Target, an AMIN-like domain-containing protein from a Verrucomicrobiota bacterium: MLVQKAEIACCEGYDRIVFAFEGFHHPTWKVRYVHAPIQQCASGNNIAVTGNAFLQISMDTAQAHTDAGQPTITERDRHLNCRNLKQLVLTCDFEAKVGFVLGLASKKPYRLIELQNPTRLVVDVKN

Starting design, a 67-residue minibinder: QVDILLKNGNLNPEAYAKSSARIRPWMPAGDDDDPEAVAAYKASPEYKALLAIAEKRGDERQLELLN

Predicted complex (target, then binder):
């Protein structure tokens, strides 16, 4: 599955990320809180992420580039001004795995919504 | 779009029932093996509404997401 974009909305009660995919299928995804240091999956290099809690979103089988090698997620490290969500980082686009980490001001409940037409994954984190 | 599924940020079961959406409802911010967090999750009104509708429909994908 091709990850085409990630859009952010700072809402009342939660902060939202919407991942858009090409086609009709969602990748297998996992979401869990992780501890710093946050590392790029291929290089192992540390990635500086703002926050006191870190929510990892992993997608398999997915890619954040076209088959020709063109990146689809052009802003790989986004600093944000939502009440809780402070940073969105692409941490992995390697071996058919795509990973993002959210830098959060505080550790809060989260919710996921799979949508169709177009195929999307919504991640809400309480703020 | 997604706001049609929600009323004031909370699940609207009637809108969900008419949609093709699948939802993993609010997960507590505890460790994923914490039995109190799992119990609170399964006790939530959103979890119960999603489970009831998914069982009635035979929606295996929605049942899988609830785990």
């Amino acid at each position: 599955m091709l990850v085409q974009k990630a859009e952010i909305a700072c809402c009342e009660g939660y902060d939202r990320i919407v991942f858009a995919f090409e086609g009709f299928h969602h990748p297998t995804w996992k979401v869990r809180y992780v501890h710093a240091p946050i590392q790029q999956c291929a290089s192992g290099n540390n990635i500086a992420v703002t926050g006191n809690a870190f929510l990892q979103i992993s997608m398999d089988t997915a890619q954040a580039h076209t088959d020709a090698g063109q990146p689809t997620i052009t802003e790989r490290d986004r600093h944000l001004n939502c009440r809780n969500l402070k940073q969105l980082v692409l941490t992995c686009d390697f071996e058919a795995k795509v990973g993002f980490v959210l830098g959060l001001a505080s550790k809060k409940p989260y919710r996921l919504i799979e949508l169709q037409n177009p195929t999307r994954l919504v991640v809400d984190v309480k703020n | 779009q997604v706001d049609i599924l929600l009323k004031n940020g909370n699940l609207n079961p009637e809108a969900y029932a008419k949609s093709s959406a699948r939802i993993r409802p609010w997960m507590p911010a505890g460790d994923d093996d914490d039995p109190e967090a799992v119990a609170a999750y399964k006790a939530s009104p959103e979890y119960k509404a999603l489970l009831a509708i998914a069982e009635k429909r035979g929606d295996e994908r929605q049942l899988e997401l609830l785990n």

The site centered on the target strand from Y110 to L115, along with the loop before it (K107 to P109) and nearby Y14, R16, W29 and D124 to K126. Binder residues 22 to 24 formed a strand that paired with this target strand, flanked by contacts from the following loop, the N-terminal loop and the fourth helix. Every structure and binding effect described here was computed by a predictive model, and none was measured.

Each trial mutated the best design so far, called the reference, and was compared with it. Mutations are always in the binder, and the residues they are said to contact are the target's.

Trial 1 combined R24L, W26Y, M27I and A29I. R24 had rested on target W29, and W26 had nestled among Y14, P109 to R111 and D124 to K126. M27 had paired its backbone with Y110, and A29 had hydrogen-bonded to K107. The variant was predicted to bind far worse. Although L24 gained contacts, Y26 no longer reached Y14, D124 or V125, and the backbone bonds at 27 and 29 disappeared. A looser hold by this loop probably contributed.

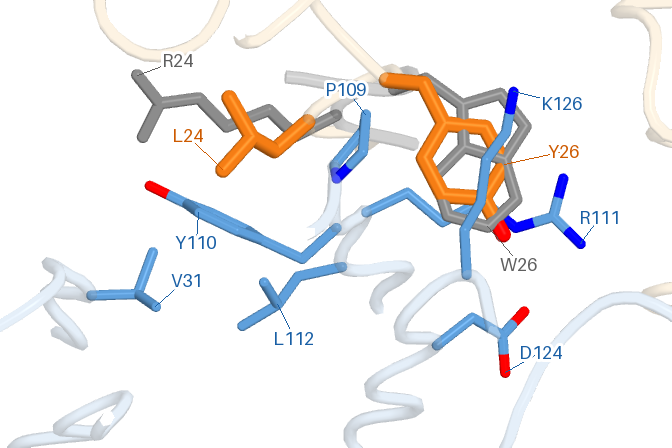
W26Y and R24L near target P109 to L112, D124 and K126, with old side chains in gray, new ones in orange and target residues in blue. These views use one predicted model apiece and draw its polar contacts as dashes; the discussion ignores those that don't recur across predictions.

Trial 2 made L6V, G9P, W26Y and R61N. L6 had leaned on target R111, G9 had bonded to it through the backbone, W26 had occupied its pocket, and R61 had formed a salt bridge with E114. These mutations were predicted to diminish binding. The binder shifted, V6 and P9 only grazed the target, and N61 let go of it. Tyrosine again covered less of the pocket than tryptophan, one of several plausible causes.

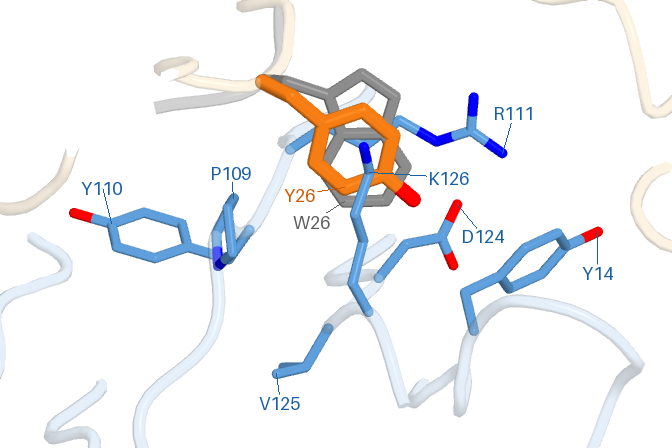
W26Y with target Y14, P109 to R111 and D124 to K126.

Trial 3 introduced Q1Y, R24Q, P28I and R61H. Q1 had hydrogen-bonded to target R120, R24 had lain against W29, P28 had brushed P109, and R61 had paired with E114. By the model, the result was far less likely to bind. H61 still bonded to E114, but both Q24 and binder L65 lost touch with W29, and A29 lost its bond to K107. Uncovering the W29 ring may have been costly.

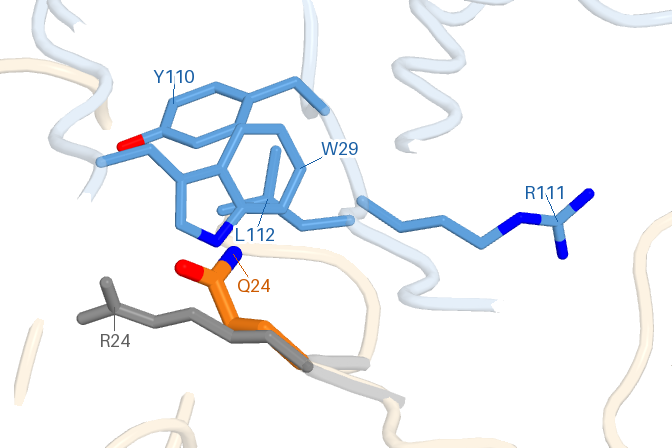
R24Q with target W29 and Y110 to L112.

In trial 4 the mutations were N8D, A21S, R22K and A40E. N8 and A40 had made no lasting contact, A21 had skimmed target I113 to L115, and R22 had shared a backbone hydrogen bond with E114. Predicted binding was about the same, and the reference was kept. The contacts also stayed as they were. Strand pairing uses main-chain atoms, which probably let lysine stand in for arginine.

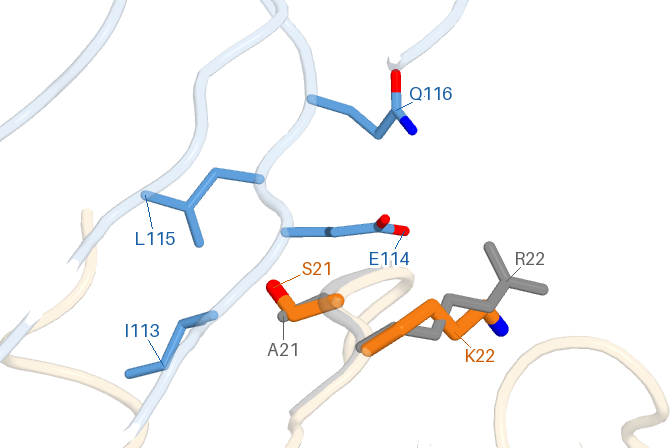
R22K and A21S beside target I113 to Q116.

Trial 5 paired R24E with M27V. R24 and M27 had bonded to the backbones of target L112 and Y110, and had packed against W29 and Y110, respectively. The variant was about as likely to bind, by the model, and was not carried forward. E24 and V27 preserved all of those contacts. Since the charge at 24 was reversed, the arginine's positive charge seemed to matter little.

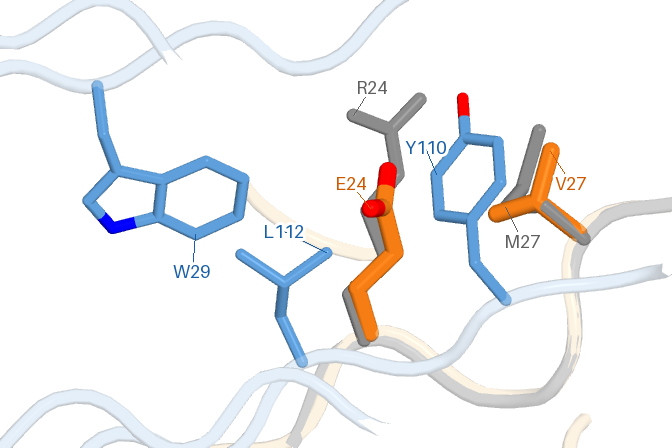
R24E and M27V with target W29, Y110 and L112.

Trial 6 brought together S20H, R22N, D31E and L65Y. S20 and D31 had only brushed target Q116 and K107, R22 had paired with E114, and L65 had touched W29 and E114. The set was predicted to diminish binding sharply. Every new residue added contacts, including a salt bridge from E31 to K107. However, binder R24 left W29, W26 left Y14, and D3 lost its salt bridge with R16. The additions may have come at the expense of the existing fit.

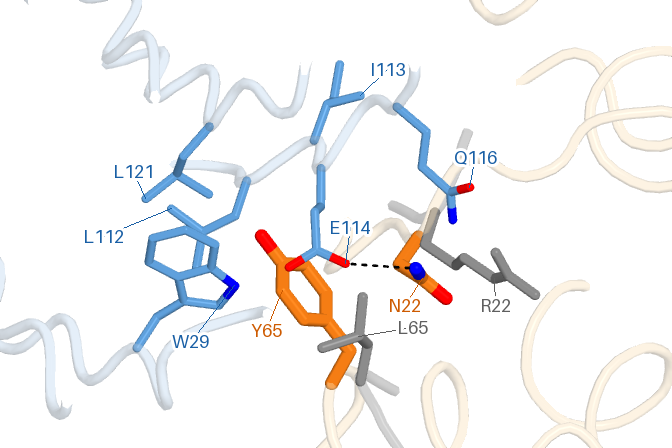
L65Y and R22N near target W29, L112 to E114, Q116 and L121.

Trial 7 made Q1W and R61Y, replacing the hydrogen bond donor to target R120 and the salt bridge partner of E114. The design was predicted to bind worse. Y61 lay against E114 and hydrogen-bonded to it, while W1 hardly reached R120. Binder A29 also lost its bond to K107, and L65 moved off E114. The two mutations' shares could not be separated.

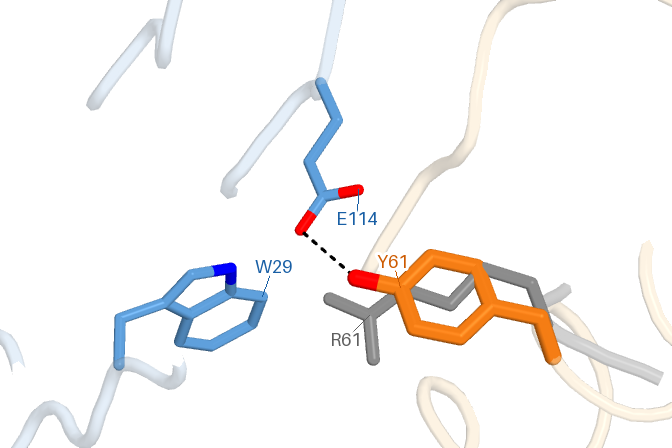
R61Y with target W29 and E114.

Trial 8 combined I23T, P25F, W26Y and A43S. I23 had packed against target I113, P25 had grazed Y110 and R111, W26 had sat in its pocket, and A43 had made no stable contact. The model rated this variant far less likely to bind. It could not place the binder reliably, so no new contacts could be read. Shrinking the hydrophobic side chains at both 23 and 26 was a plausible cause.

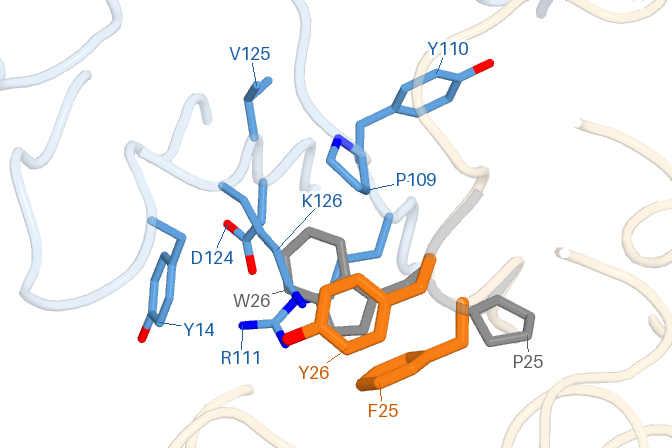
W26Y and P25F with target Y14, P109 to R111 and D124 to K126.

Trial 9 introduced A21W, P25D, W26V and M27W. A21 and P25 had touched the target strand lightly, whereas W26 had made broad contact and M27 had paired with Y110. Far worse binding was predicted, and again the placement was uncertain. Valine is much too small to cover the same surface as tryptophan, and a tryptophan one position along apparently could not compensate.

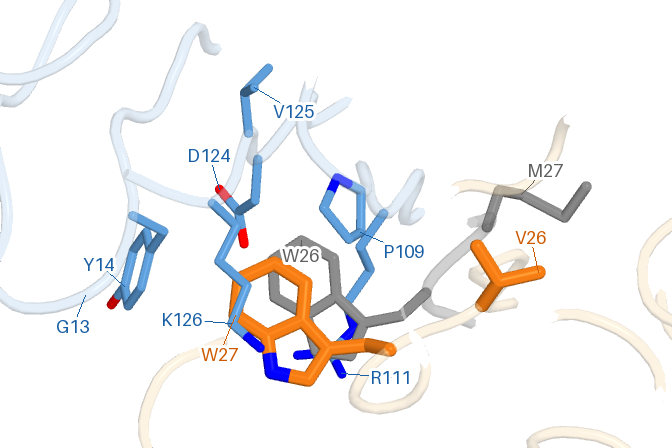
W26V and M27W near target G13, Y14, P109, R111 and D124 to K126.

The mutations in trial 10 were L5M, D31W, E46D and L65Q. L5 had been in slight contact with target I113 and L115, D31 with K107, and E46 with R111, while L65 had rested on W29 and E114. Together they were predicted to diminish binding. Q65 stayed on W29 and bonded to E114, but W31 and D46 held no contact. Binder V2 and D3 came away from R16, and A29 lost its K107 bond, so looser edges may have outweighed the gains.

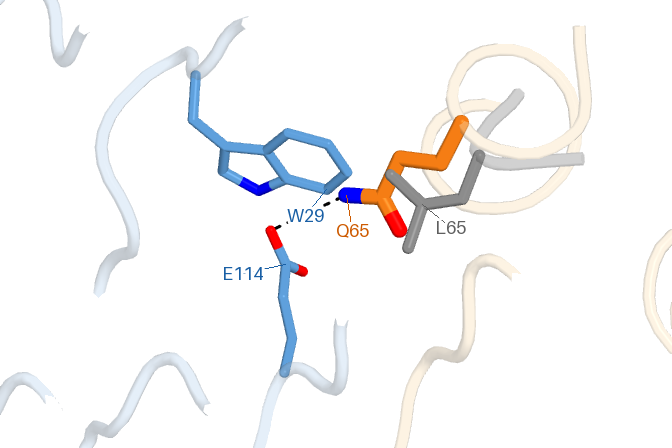
L65Q with target W29 and E114.

Trial 11 made V2P, R22H, R24L and R61Y. V2 had packed against target R16 and L115, R22 and R24 had paired with the target strand, R24 had also touched W29, and R61 had bridged to E114. The variant was predicted to bind better and became the reference, carrying all four mutations forward. P2 and H22 kept the old contacts, L24 packed against both W29 and L112, and Y61 bonded to and lay against E114. Binder L5 settled onto R111 and I113, although L6 left R111 and D3 lost its salt bridge. Leucine plausibly suited the nonpolar patch at W29 and L112. Yet R24L and R61Y had each appeared in a losing variant, so the gain could only be assigned to the combination.

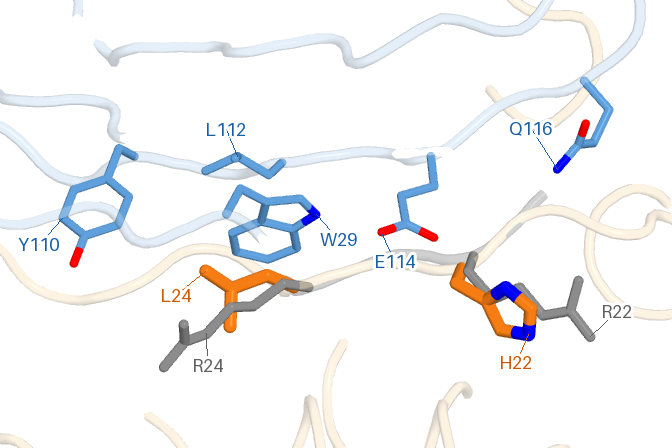
R24L and R22H with target W29, Y110, L112, E114 and Q116.

Trial 12 applied I4E and G9R to the new reference. I4 had grazed target I113 and L115, and G9 had bonded to R111 through its backbone. By the model, binding became less likely. R9 kept that bond, spread over E12 to Y14 and formed a salt bridge with E12, while E4 held no contact. Binder L5 gave way to L6 on R111 and I113, and W26 lost Y14. The arginine may have crowded the rim of the tryptophan pocket, or the glutamate may have unsettled the loop.

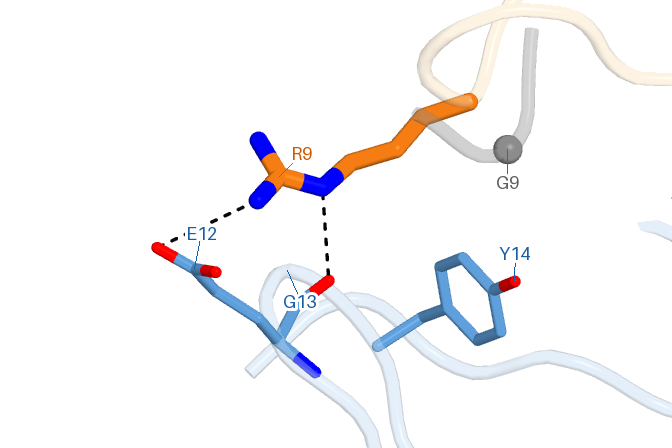
G9R with target E12, G13 and Y14.

Trial 13 combined Q1K, P2D, I23P and L65E. Q1 had brushed target Y14 and R16, P2 had rested on R16 and L115, I23 on I113, and L65 on W29. The design was predicted to bind far worse, with no dependable model of the complex. Proline lacks an amide hydrogen and fits poorly in most strands, so it may have distorted the pairing segment. Two other nonpolar contacts had also been replaced with acidic residues.

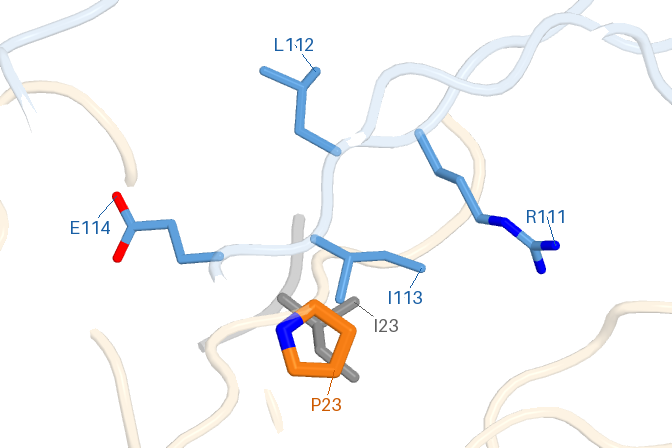
I23P beside target R111 to E114.

Trial 14 made I23F and E46D. I23 had packed against target I113, and in this reference E46 had formed a salt bridge with R111. The pair was predicted to boost binding, and both mutations entered the reference. F23 reached R111 as well as I113, whereas the shorter D46 lost contact. The aromatic ring was the likelier source of the gain, since it could span the isoleucine and the long arginine side chain, but it was not tested alone.

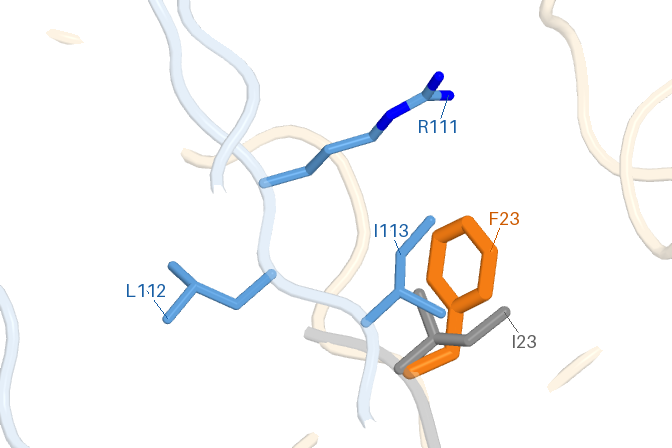
I23F with target R111, L112 and I113.

Trial 15 introduced Q1S, G9P, W26M and A29V. Q1 had by then no stable contact, G9 had bonded to target R111, W26 had filled its pocket, and A29 had lain along K107 to P109, bonding to K107. The variant was far less likely to bind, by the model, which found no convincing placement. Flexible methionine was probably a poor substitute for the broad indole ring, and proline may have disturbed the backbone at 9.

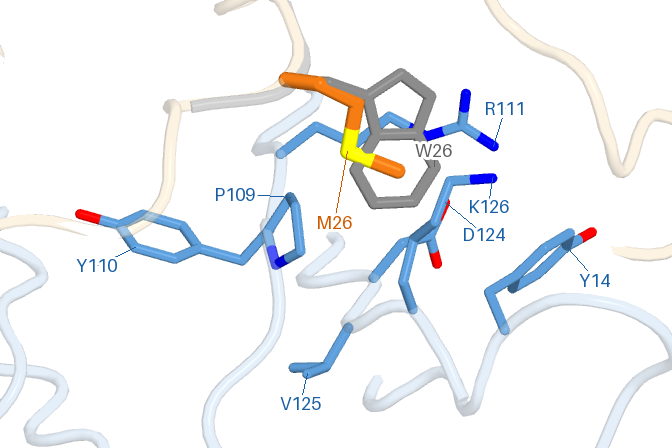
W26M with target Y14, P109 to R111 and D124 to K126.

Trial 16 paired A21L with F23L. A21 had skimmed target E114 and L115, and F23 had covered R111 and I113. Predicted binding was far worse. L21 packed against E114 and Q116, but L23 touched the target only faintly, and binder Y61 moved from E114 to T28. This supported a role for the ring at 23, although the added bulk at 21 could also have displaced the binder.

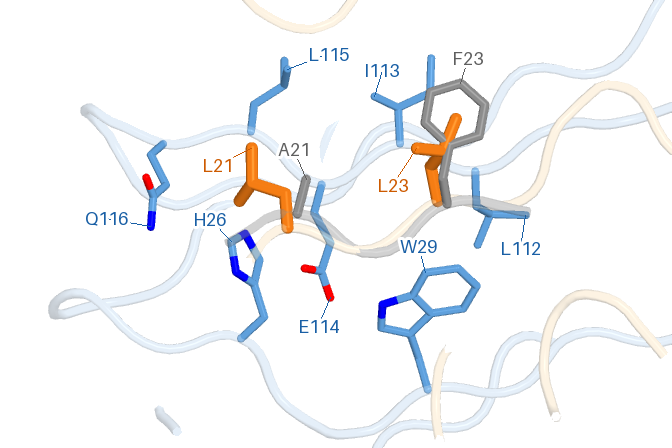
A21L and F23L, with the old binder superimposed on the new pose, near target H26, W29 and L112 to Q116.

In trial 17 the mutations were L5F, G9N, A21V and L24M. L5 had rested on target R111 and I113, G9 had bonded to R111, A21 had made slight contact, and L24 had packed against W29 and L112. They were predicted to diminish binding greatly. M24 kept its partners and added Y110, but the binder shifted, with F5 and V21 lying on L115. Positions 5, 9 and 23 all lost hold of R111, which probably explained much of the decline.

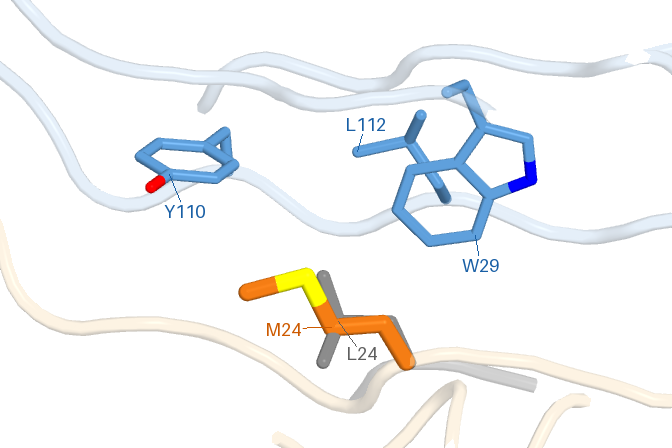
L24M with target W29, Y110 and L112.

Trial 18 made H22N and L24I. H22 had paired with and packed against target E114, and L24 had done the same with L112 while touching W29. The variant was predicted to bind worse. Those contacts survived and N22 added a hydrogen bond to E114, while binder L5 slipped off I113. Such small differences did not clearly explain the result.

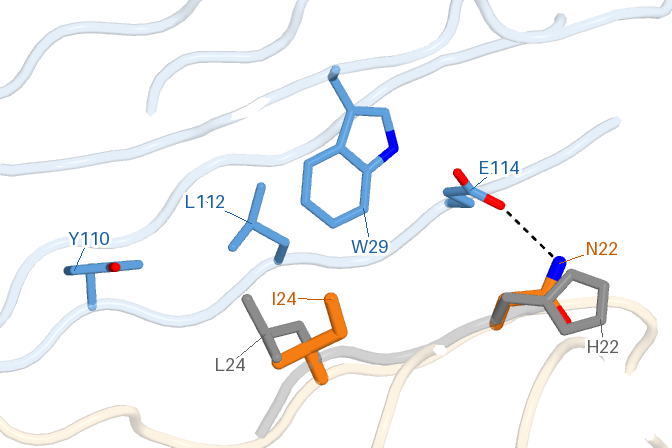
L24I and H22N with target W29, Y110, L112 and E114.

The best design was the reference from trial 14, carrying V2P, R22H, I23F, R24L, E46D and R61Y. It was predicted to bind far better than the start, with a confidently modelled interface.

Final design: QPDILLKNGNLNPEAYAKSSAHFLPWMPAGDDDDPEAVAAYKASPDYKALLAIAEKRGDEYQLELLN

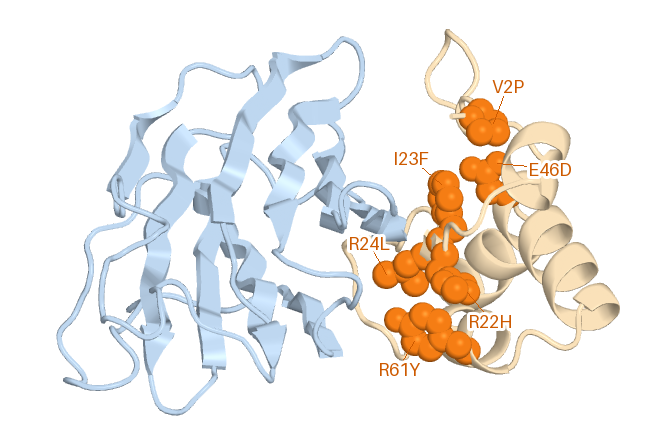
The whole final complex, with the target in pale blue, the binder in pale orange and side chains that differ from the start as orange spheres.

Overall, the predictions favored a binder whose backbone paired with target E114, L112 and Y110 through positions 22, 24 and 27. They favored tryptophan at 26, in the pocket formed by Y14, P109 to R111 and D124 to K126. Every variant replacing it was predicted to bind worse, though all carried other mutations. The preferred design had an aromatic ring at 23 across R111 and I113, and leucine at 24 against W29 and L112. Positions 22, 24 and 27 tolerated some substitutions that preserved their contacts.

Around that center, the predictions favored leucine at 5 on R111 and I113, and small residues at 9 and 29, with backbones bonded to R111 and K107. From the helix, tyrosine at 61 met E114 and leucine at 65 covered W29. They argued against smaller side chains at 26, proline or threonine at 23, bulk at 21 and replacing G9, although these too were tested only in combinations. Extra salt bridges at the rim brought no predicted benefit when central packing was lost.